Substitutions in a minibinder against a HEPN domain protein

The starting design was a helical minibinder of 75 residues, set against a HEPN domain-containing protein from Methanobacteriaceae with its first two helices facing a mostly helical surface. None of these binders was made or assayed, and every structure and outcome was computed.

Target sequence: MSEIDEYMDKANDKLISAKALYDIGQFATSVSACYYCMFNTAKALLIIKGFKPKTHKGVISLFGQEYVLNDSFDRRISKYLSSTQSLRESADYEAVDNINENIAYDSIVNAELFMKEAKKFL

Starting binder sequence: QRYTESEIVAELVELSPYIKKNPTAAGQEVIALFPRLFELEDEDEDEEEQEEREQEILRELAEALRAVREEAEAQ

The two are predicted to dock like this:
């Protein structure tokens, strides 16, 4: 199994987790799983181009440079990665969790769209 | 014993209806442990340490999910 396939399998597991966590009312945790779904998808795409970044910041920066700035990956869909990252960080930072059912549902849809867009390059 | 996230996720999917309807200690432990799989990793931690920490969390989840399954089957 290639390293690309391994990251895509991880992304799929995160999406399945996100849906199961949503179903049991764990909306903040579901959003976190959505973020890692998209994050692992971005890692798989970077490996296609021969990049192996070591940090979260490296993955985000290189994905933007290699897939988004050149208009290869849909810019609207690429923003789901950053917006979900912000949601996850907000939930971790604040005493009150503002992540509700609608936000988690939208995050799952966004993660699915992100994976669908990524599959164009696989 | 080493666990895969896929195995743990499959068990969560199967047991989620029971966990949703039955607020037991075992089910609550599963709920409490899952966020730990999604925590940001320490940037200074090497891959081996990260994998071993993940394996400890997966082991704890497997044990909690086994307890949930035993509860569900006892009904």
């Amino acid at each position: 199994m290639s390293e690309i396939d391994e990251y895509m399998d991880k992304a799929n597991d995160k999406l399945i987790s996100a849906k199961a966590l949503y179903d049991i009312g764990q909306f903040a945790t579901s959003v976190s799983a959505c973020y890692y779904c998209m994050f692992n998808t971005a890692k798989a795409l970077l490996i296609i181009k021969g990049f192996k970044p070591k940090t979260h910041k490296g993955v985000i920066s290189l994905f933007g440079q290699e897939y988004v700035l050149n208009d290869s990956f849909d810019r609207r869909i690429s923003k789901y990665l950053s917006s979900t990252q912000s949601l996850r960080e907000s939930a971790d930072y604040e005493a009150v969790d503002n992540i509700n059912e609608n936000i988690a549902y939208d995050s799952i849809v966004n993660a699915e769209l992100f994976m669908k867009e990524a599959k164009k390059f696989l | 014993q080493r666990y895969t996230e896929s195995e743990i996720v499959a068990e969560l999917v199967e047991l989620s209806p029971y966990i949703k309807k039955n607020p037991t200690a075992a089910g609550q432990e599963v709920i409490a442990l899952f966020p730990r799989l999604f925590e940001l990793e320490d940037e200074d931690e090497d891959e081996e340490e990260q994998e071993e920490r993940e394996q400890e969390i997966l082991r704890e989840l497997a044990e909690a999910l086994r307890a949930v399954r035993e509860e569900a089957e006892a009904q």

On binder helix 1, Glu5 lay against target Asp13 and formed a salt bridge with Lys14, while Ser6 hydrogen-bonded to Asp13. Binder Val9 packed against target Ile16 and Ser17, and Leu12 against Ala20 and Leu21. On helix 2, binder Ile31, Phe34, Pro35 and Leu40 met target Gln26, Leu21, Thr29 and Arg88, respectively, and Phe38 sat among target Lys14, Leu21, Thr29, Ser32, Ala33 and Tyr36. Each step altered the baseline, meaning the best design up to that point.

Under L12T, the first step, the predicted affinity moved sharply downward. Binder Leu12 had rested on target Ala20 and Leu21, whereas threonine kept no stable contact. Threonine is shorter and partly polar, so it probably could not cover this nonpolar patch.

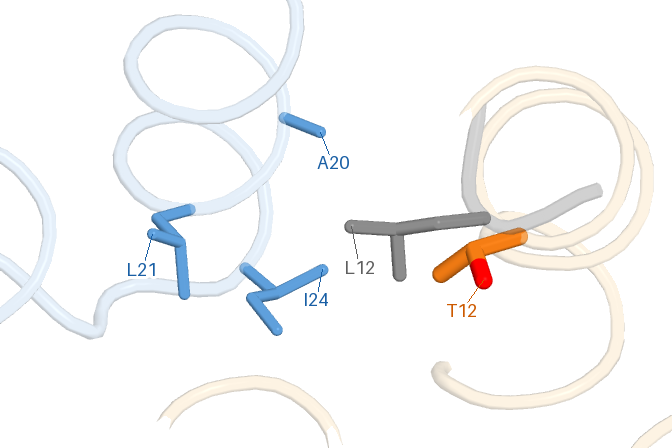
L12T beside target Ala20, Leu21 and Ile24, with the old side chain gray, the new one orange and target residues blue. The close-ups each come from a single predicted structure, whose polar contacts are dashed; the discussion ignores those that don't recur across predictions.

The variant carrying K20R and L40T was set against the baseline, and its predicted binding was inferior. Binder Lys20 had grazed target Asp23 and Ile24, and arginine settled onto Ile24. At position 40, leucine's packing against target Arg88 gave way to a hydrogen bond from threonine to Tyr36. Binder Leu12 also lost target Leu21. The loss of nonpolar contact may have outweighed the gains, but neither substitution could be blamed individually.

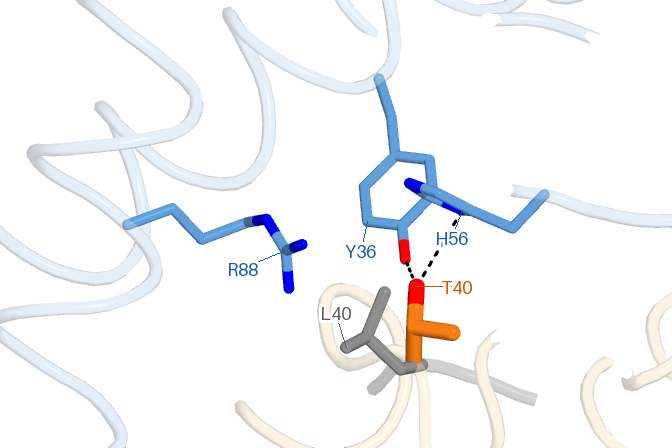
L40T with target Tyr36, His56 and Arg88.

With E45I introduced, the computed affinity rose. Neither glutamate nor isoleucine at this binder loop position held a lasting contact with the target. Elsewhere, binder Glu41 gained a salt bridge to target Lys14 and packing against Tyr36, and Lys20 came to rest on Ile24. Binder Val9 lost target Ser17, and Leu12 and Phe34 lost Leu21. Removing a charge from a very acidic loop may have helped neighbouring residues settle, though local contacts offered no explanation. E45I entered the baseline.

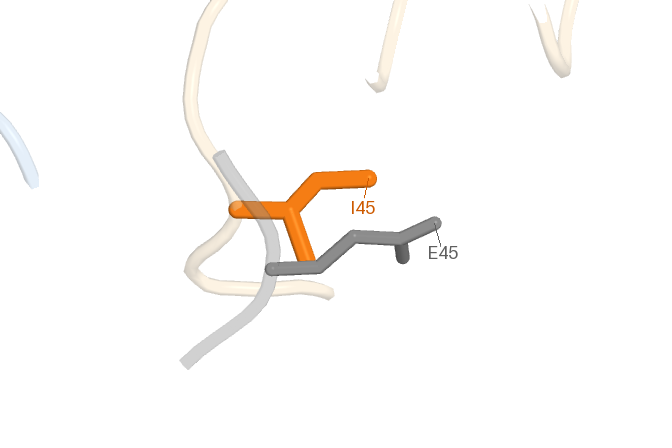
E45I, with no target residue near enough to be drawn.

The E41D substitution compromised the predicted affinity. Binder Glu41, on helix 2, had paired with target Lys14, packed against Tyr36 and hydrogen-bonded to Asn40. Aspartate instead made a hydrogen bond to target His56, while binder Asp42 lost its salt bridge to Arg88 and Asp44 left Thr55. Since the charge was unchanged, the likely problem was reach, aspartate being a methylene group shorter.

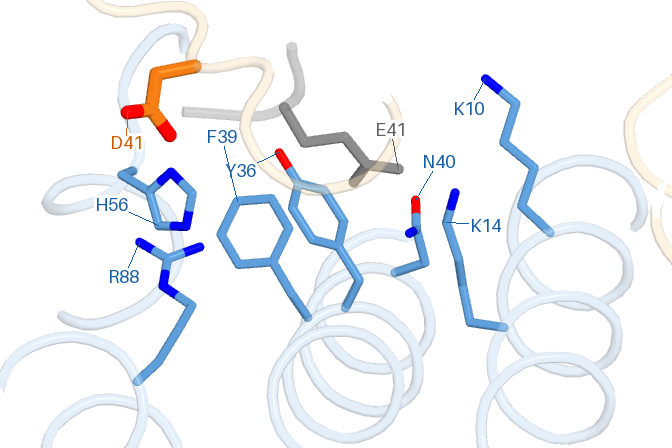
E41D among target Lys10, Lys14, Tyr36, Phe39, Asn40, His56 and Arg88.

When K20Y was applied, binding was predicted to weaken greatly. Binder Lys20 had lain against target Ile24. Tyrosine reached both Ile24 and Gln26, but the binder shifted its pose. Its Glu5 and Ser6 lost target Asp13, and Val9 left Ile16, with Glu5 and Val9 now meeting Ser17. Accommodating the ring at one end of helix 1 seemed to disturb the other end, so a local gain in contact was a poor guide to the whole interface.

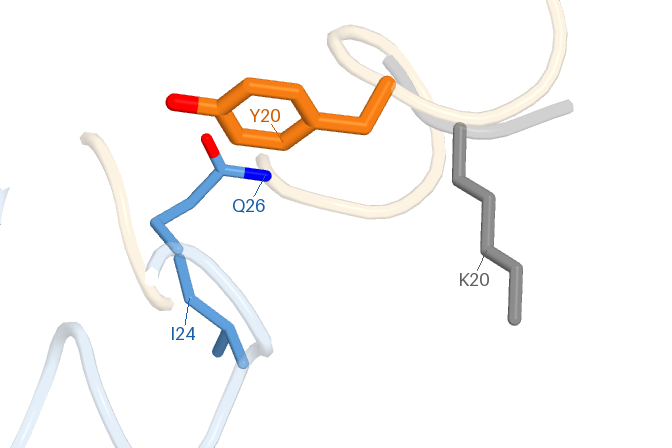
K20Y with target Ile24 and Gln26, the old binder overlaid on the new pose.

Under S6N and V9R together, the modelled affinity fell a long way. Binder Ser6 had hydrogen-bonded to target Asp13, which asparagine only brushed. Arginine at position 9 kept valine's contact with target Ile16 and added Ser17, but binder Glu5 lost its packing on Asp13 and Asp44 left Thr55. The missing hydrogen bond and a bulky, charged group beside a hydrophobic residue were both plausible causes, and this step could not separate them.

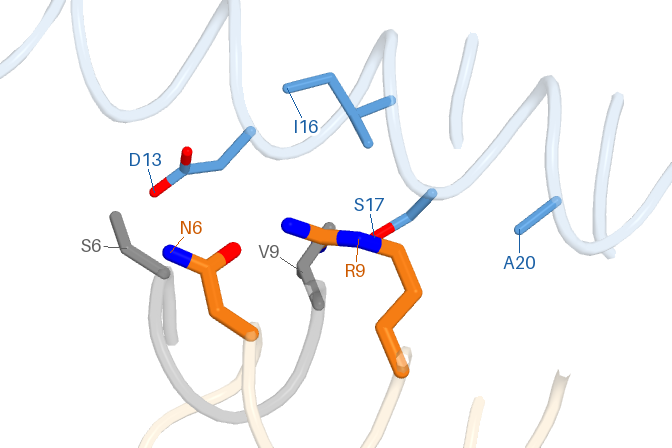
V9R and S6N with target Asp13, Ile16, Ser17 and Ala20.

The F38V variant was compared with the baseline, and its computed binding proved poorer. Binder Phe38 had spread across target Lys14, Leu21, Thr29, Ser32, Ala33 and Tyr36. Valine packed only against Ser32 and Ala33, with a backbone hydrogen bond to Lys14. Binder Phe34 regained target Leu21, but Ile31 slipped off Ile24. A small branched side chain apparently left empty much of the space that the ring had filled.

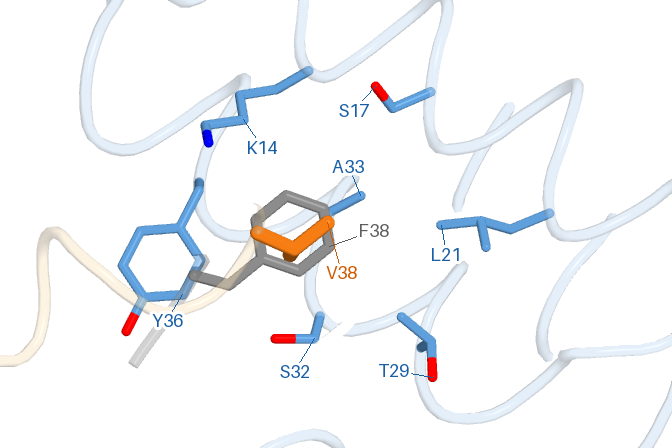
F38V among target Lys14, Ser17, Leu21, Thr29, Ser32, Ala33 and Tyr36.

With E41V introduced, the predicted affinity dropped steeply. Glutamate's contacts with target Lys14, Tyr36 and Asn40 disappeared, and valine made no lasting replacement. The pose shifted too: binder Val13 came against target Ala20 as Leu12 left it, and Asp42 lost its hydrogen bond to Tyr36. Valine has neither glutamate's length nor its charge, and the result suggested that Glu41 helped to position the whole binder.

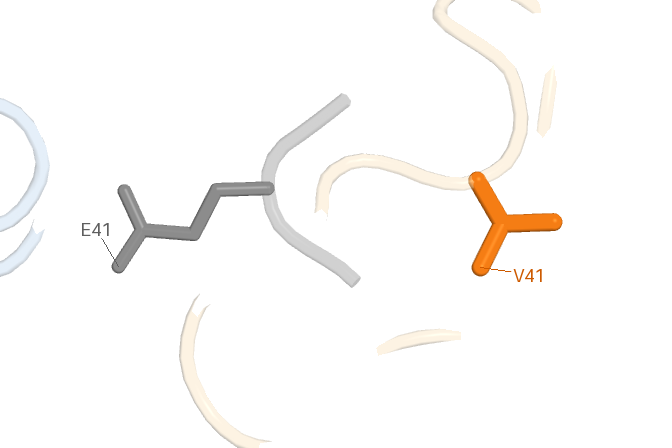
E41V, with the old binder overlaid on the new pose and no target residue near enough to be drawn.

The I31N substitution severely reduced the computed affinity. Binder Ile31, on helix 2, had packed against target Ile24 and Gln26, and asparagine retained only Gln26. Farther away, binder Glu41 lost its hydrogen bond to target Asn40. Asparagine is not much smaller than isoleucine, but its polar amide is a poor partner for a hydrocarbon side chain, so Ile24 probably needed nonpolar cover.

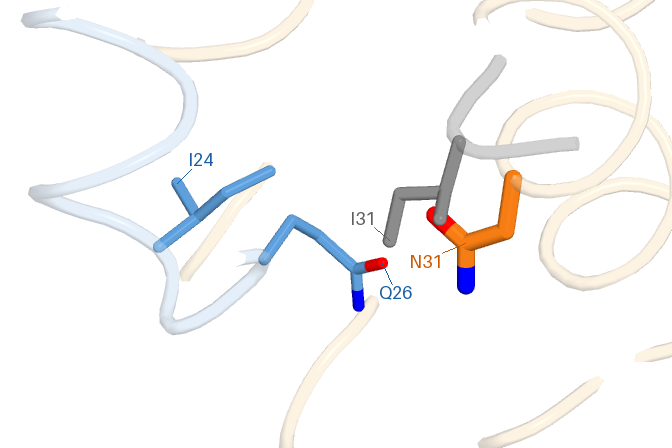
I31N with target Ile24 and Gln26.

When E41K was applied, the hold on the target was expected to become far weaker. In place of glutamate's links to target Lys14, Tyr36 and Asn40, lysine only skimmed Tyr36 and His56. Binder Asp42 also lost its hydrogen bonds to those last two residues. Lysine had the length but the same charge as target Lys14. Taken with aspartate and valine, it implied that position 41 needed both reach and a negative charge.

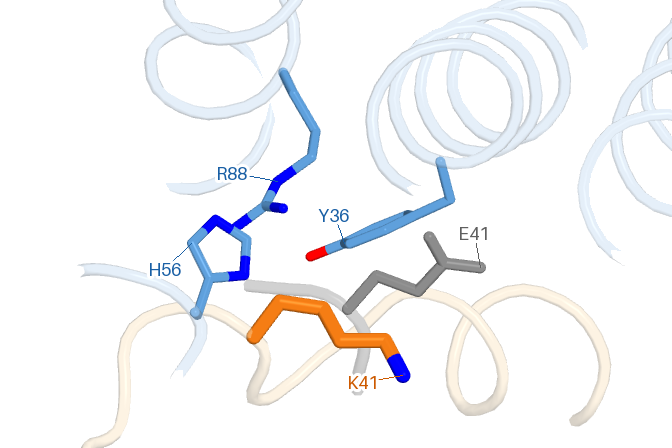
E41K with target Tyr36, His56 and Arg88, the old binder overlaid on the new pose.

Under S16A, the predicted affinity moved upward. Binder Ser16, on helix 1, had made only glancing contact with target Ala20 and Ile24, whereas alanine packed against Ile24. Binder Ile19 also gained Ile24, although Ile31 lost it in this model, and Glu5 and Glu54 formed salt bridges with target Lys10. Dropping the hydroxyl probably suited the nonpolar patch, and alanine also favors a helix more than serine does. S16A joined E45I in the baseline.

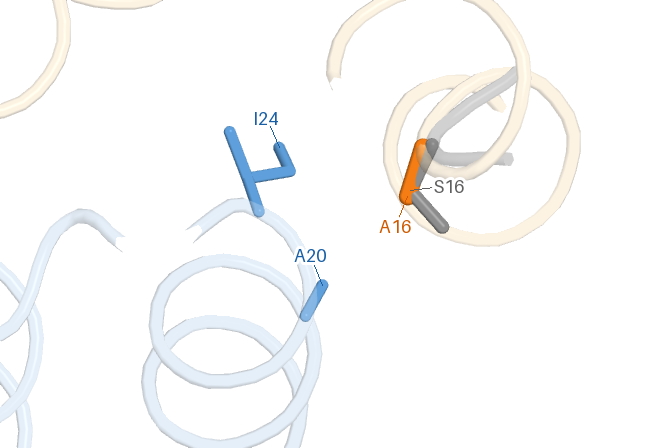
S16A with target Ala20 and Ile24.

The variant with F34M and P35R was weighed against the baseline, and its modelled binding was superior. Binder Phe34 had scarcely reached target Ser17 and Thr29, and methionine stayed only marginally near Ser17. Where Pro35 had packed against target Thr29, arginine made a hydrogen bond. Binder Phe38 gained packing on Ser17 and Ser32, though Glu39 came near the like-charged target Asp92. The new bond, or a helix freed of proline, might have helped, but credit belonged to the pair. Both were carried forward.

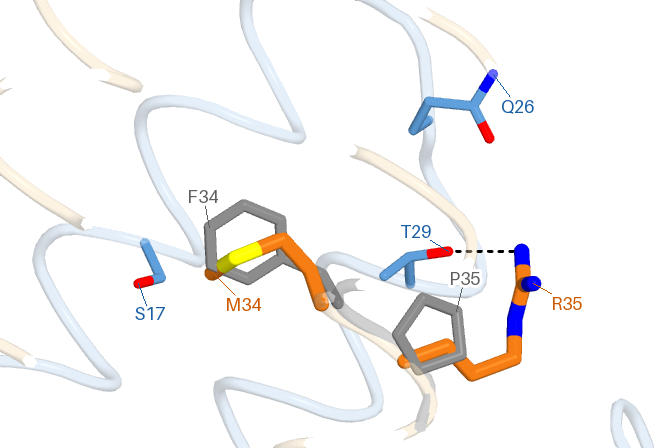
P35R and F34M with target Ser17, Gln26 and Thr29.

With E47A introduced, the computed affinity held about steady. Binder Glu47, on helix 3, had formed a salt bridge with target Lys52 while lying close to Glu3. Alanine engaged neither, so an attraction and a repulsion were removed together and may have cancelled. The baseline kept its glutamate.

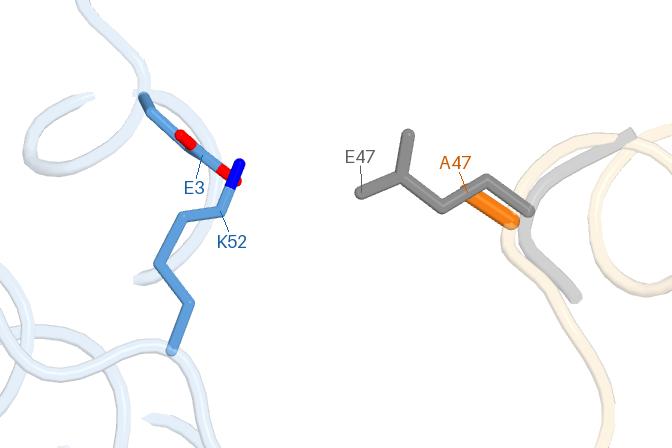
E47A with target Glu3 and Lys52.

The V9L substitution lowered the predicted affinity. Binder Val9 had rested on target Ile16, and leucine extended that contact to Asp13 and Ser17, while the distant salt bridge between binder Glu47 and target Lys52 was lost. The added packing did not explain the decline. One possibility, consistent with the earlier arginine, was that this position had little room for anything longer than valine.

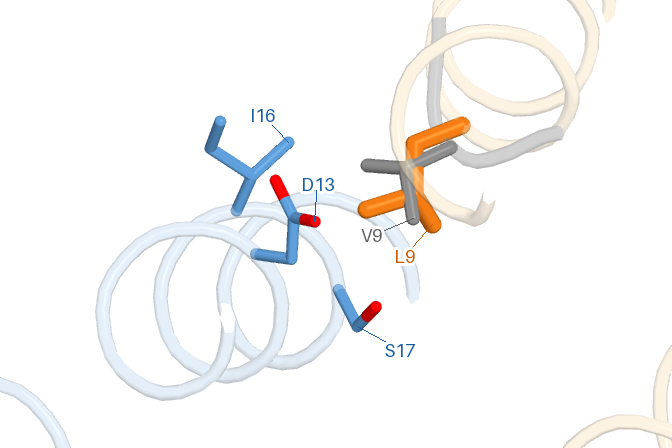
V9L with target Asp13, Ile16 and Ser17.

When L12R was applied, binding was predicted to weaken drastically. Binder Leu12 had packed against target Ala20, but with arginine the complex could not be modelled reliably, so no new contacts could be read. A charged group would be costly to bury on this patch. Like threonine before it, arginine suggested a need for a hydrophobic side chain of about leucine's size.

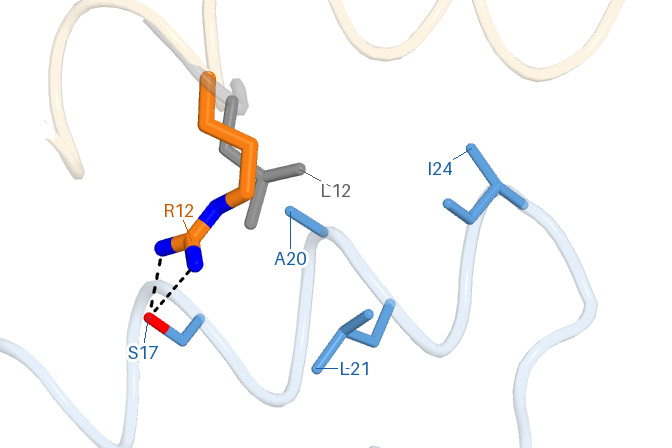
L12R with target Ser17, Ala20, Leu21 and Ile24.

Under E5K, the modelled affinity declined steeply. Binder Glu5 had paired with target Lys14, despite lying against the like-charged Asp13. Lysine instead put a positive charge near target Lys10 and Lys14. Binder Glu54 also lost its salt bridge to Lys10, and Phe38 left Ser17. The target's lysines apparently mattered more than its aspartate in setting the preferred charge here.

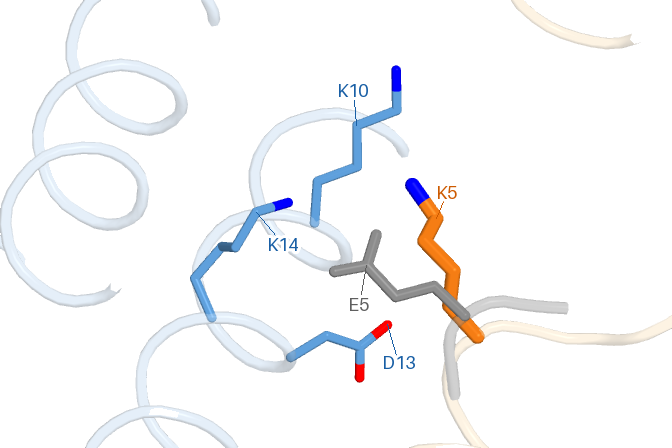
E5K with target Lys10, Asp13 and Lys14.

The E47S variant was set against the baseline, and its predicted binding was essentially indistinguishable. Serine gave up both the salt bridge to target Lys52 and the proximity to Glu3, and formed nothing stable in their place. This agreed with alanine in suggesting that binder Glu47 contributed little on balance. The baseline was unchanged.

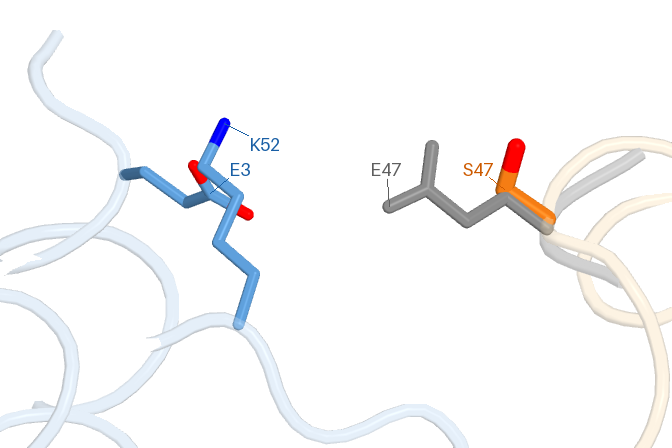
E47S with target Glu3 and Lys52.

The best design overall carried S16A, F34M, P35R and E45I. It was predicted to bind far better than the start, and its interface was modelled with confidence.

Final binder sequence: QRYTESEIVAELVELAPYIKKNPTAAGQEVIALMRRLFELEDEDIDEEEQEEREQEILRELAEALRAVREEAEAQ

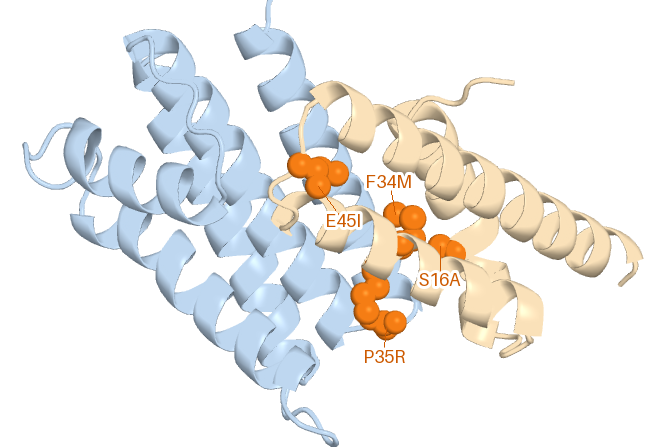
The final complex, with the target pale blue, the binder pale orange and the side chains that differ from the start as orange spheres.

In sum, the predictions favored nonpolar cover for target Ile16, Ala20 and Ile24, supplied by a compact valine at binder position 9, leucine at 12, alanine at 16 and isoleucine at 31. They favored a large ring at 38, lying between target Leu21 and Tyr36, and glutamates at 5 and 41 facing target Lys14, with length as well as charge counting at 41. Binder Ser6 at target Asp13, and Asp42 at Tyr36, His56 and Arg88, added polar contacts, though neither was varied alone. Met34 with Arg35 was favored as a pair, and isoleucine was preferred to glutamate at loop position 45, while 47 tolerated small neutral residues. The changes to avoid, on these predictions, were polar or charged groups at 12 and 31, lysine at 5 or 41, shorter side chains at 38 or 41, and extra bulk at 9 or tyrosine at 20, even where these touched more of the target.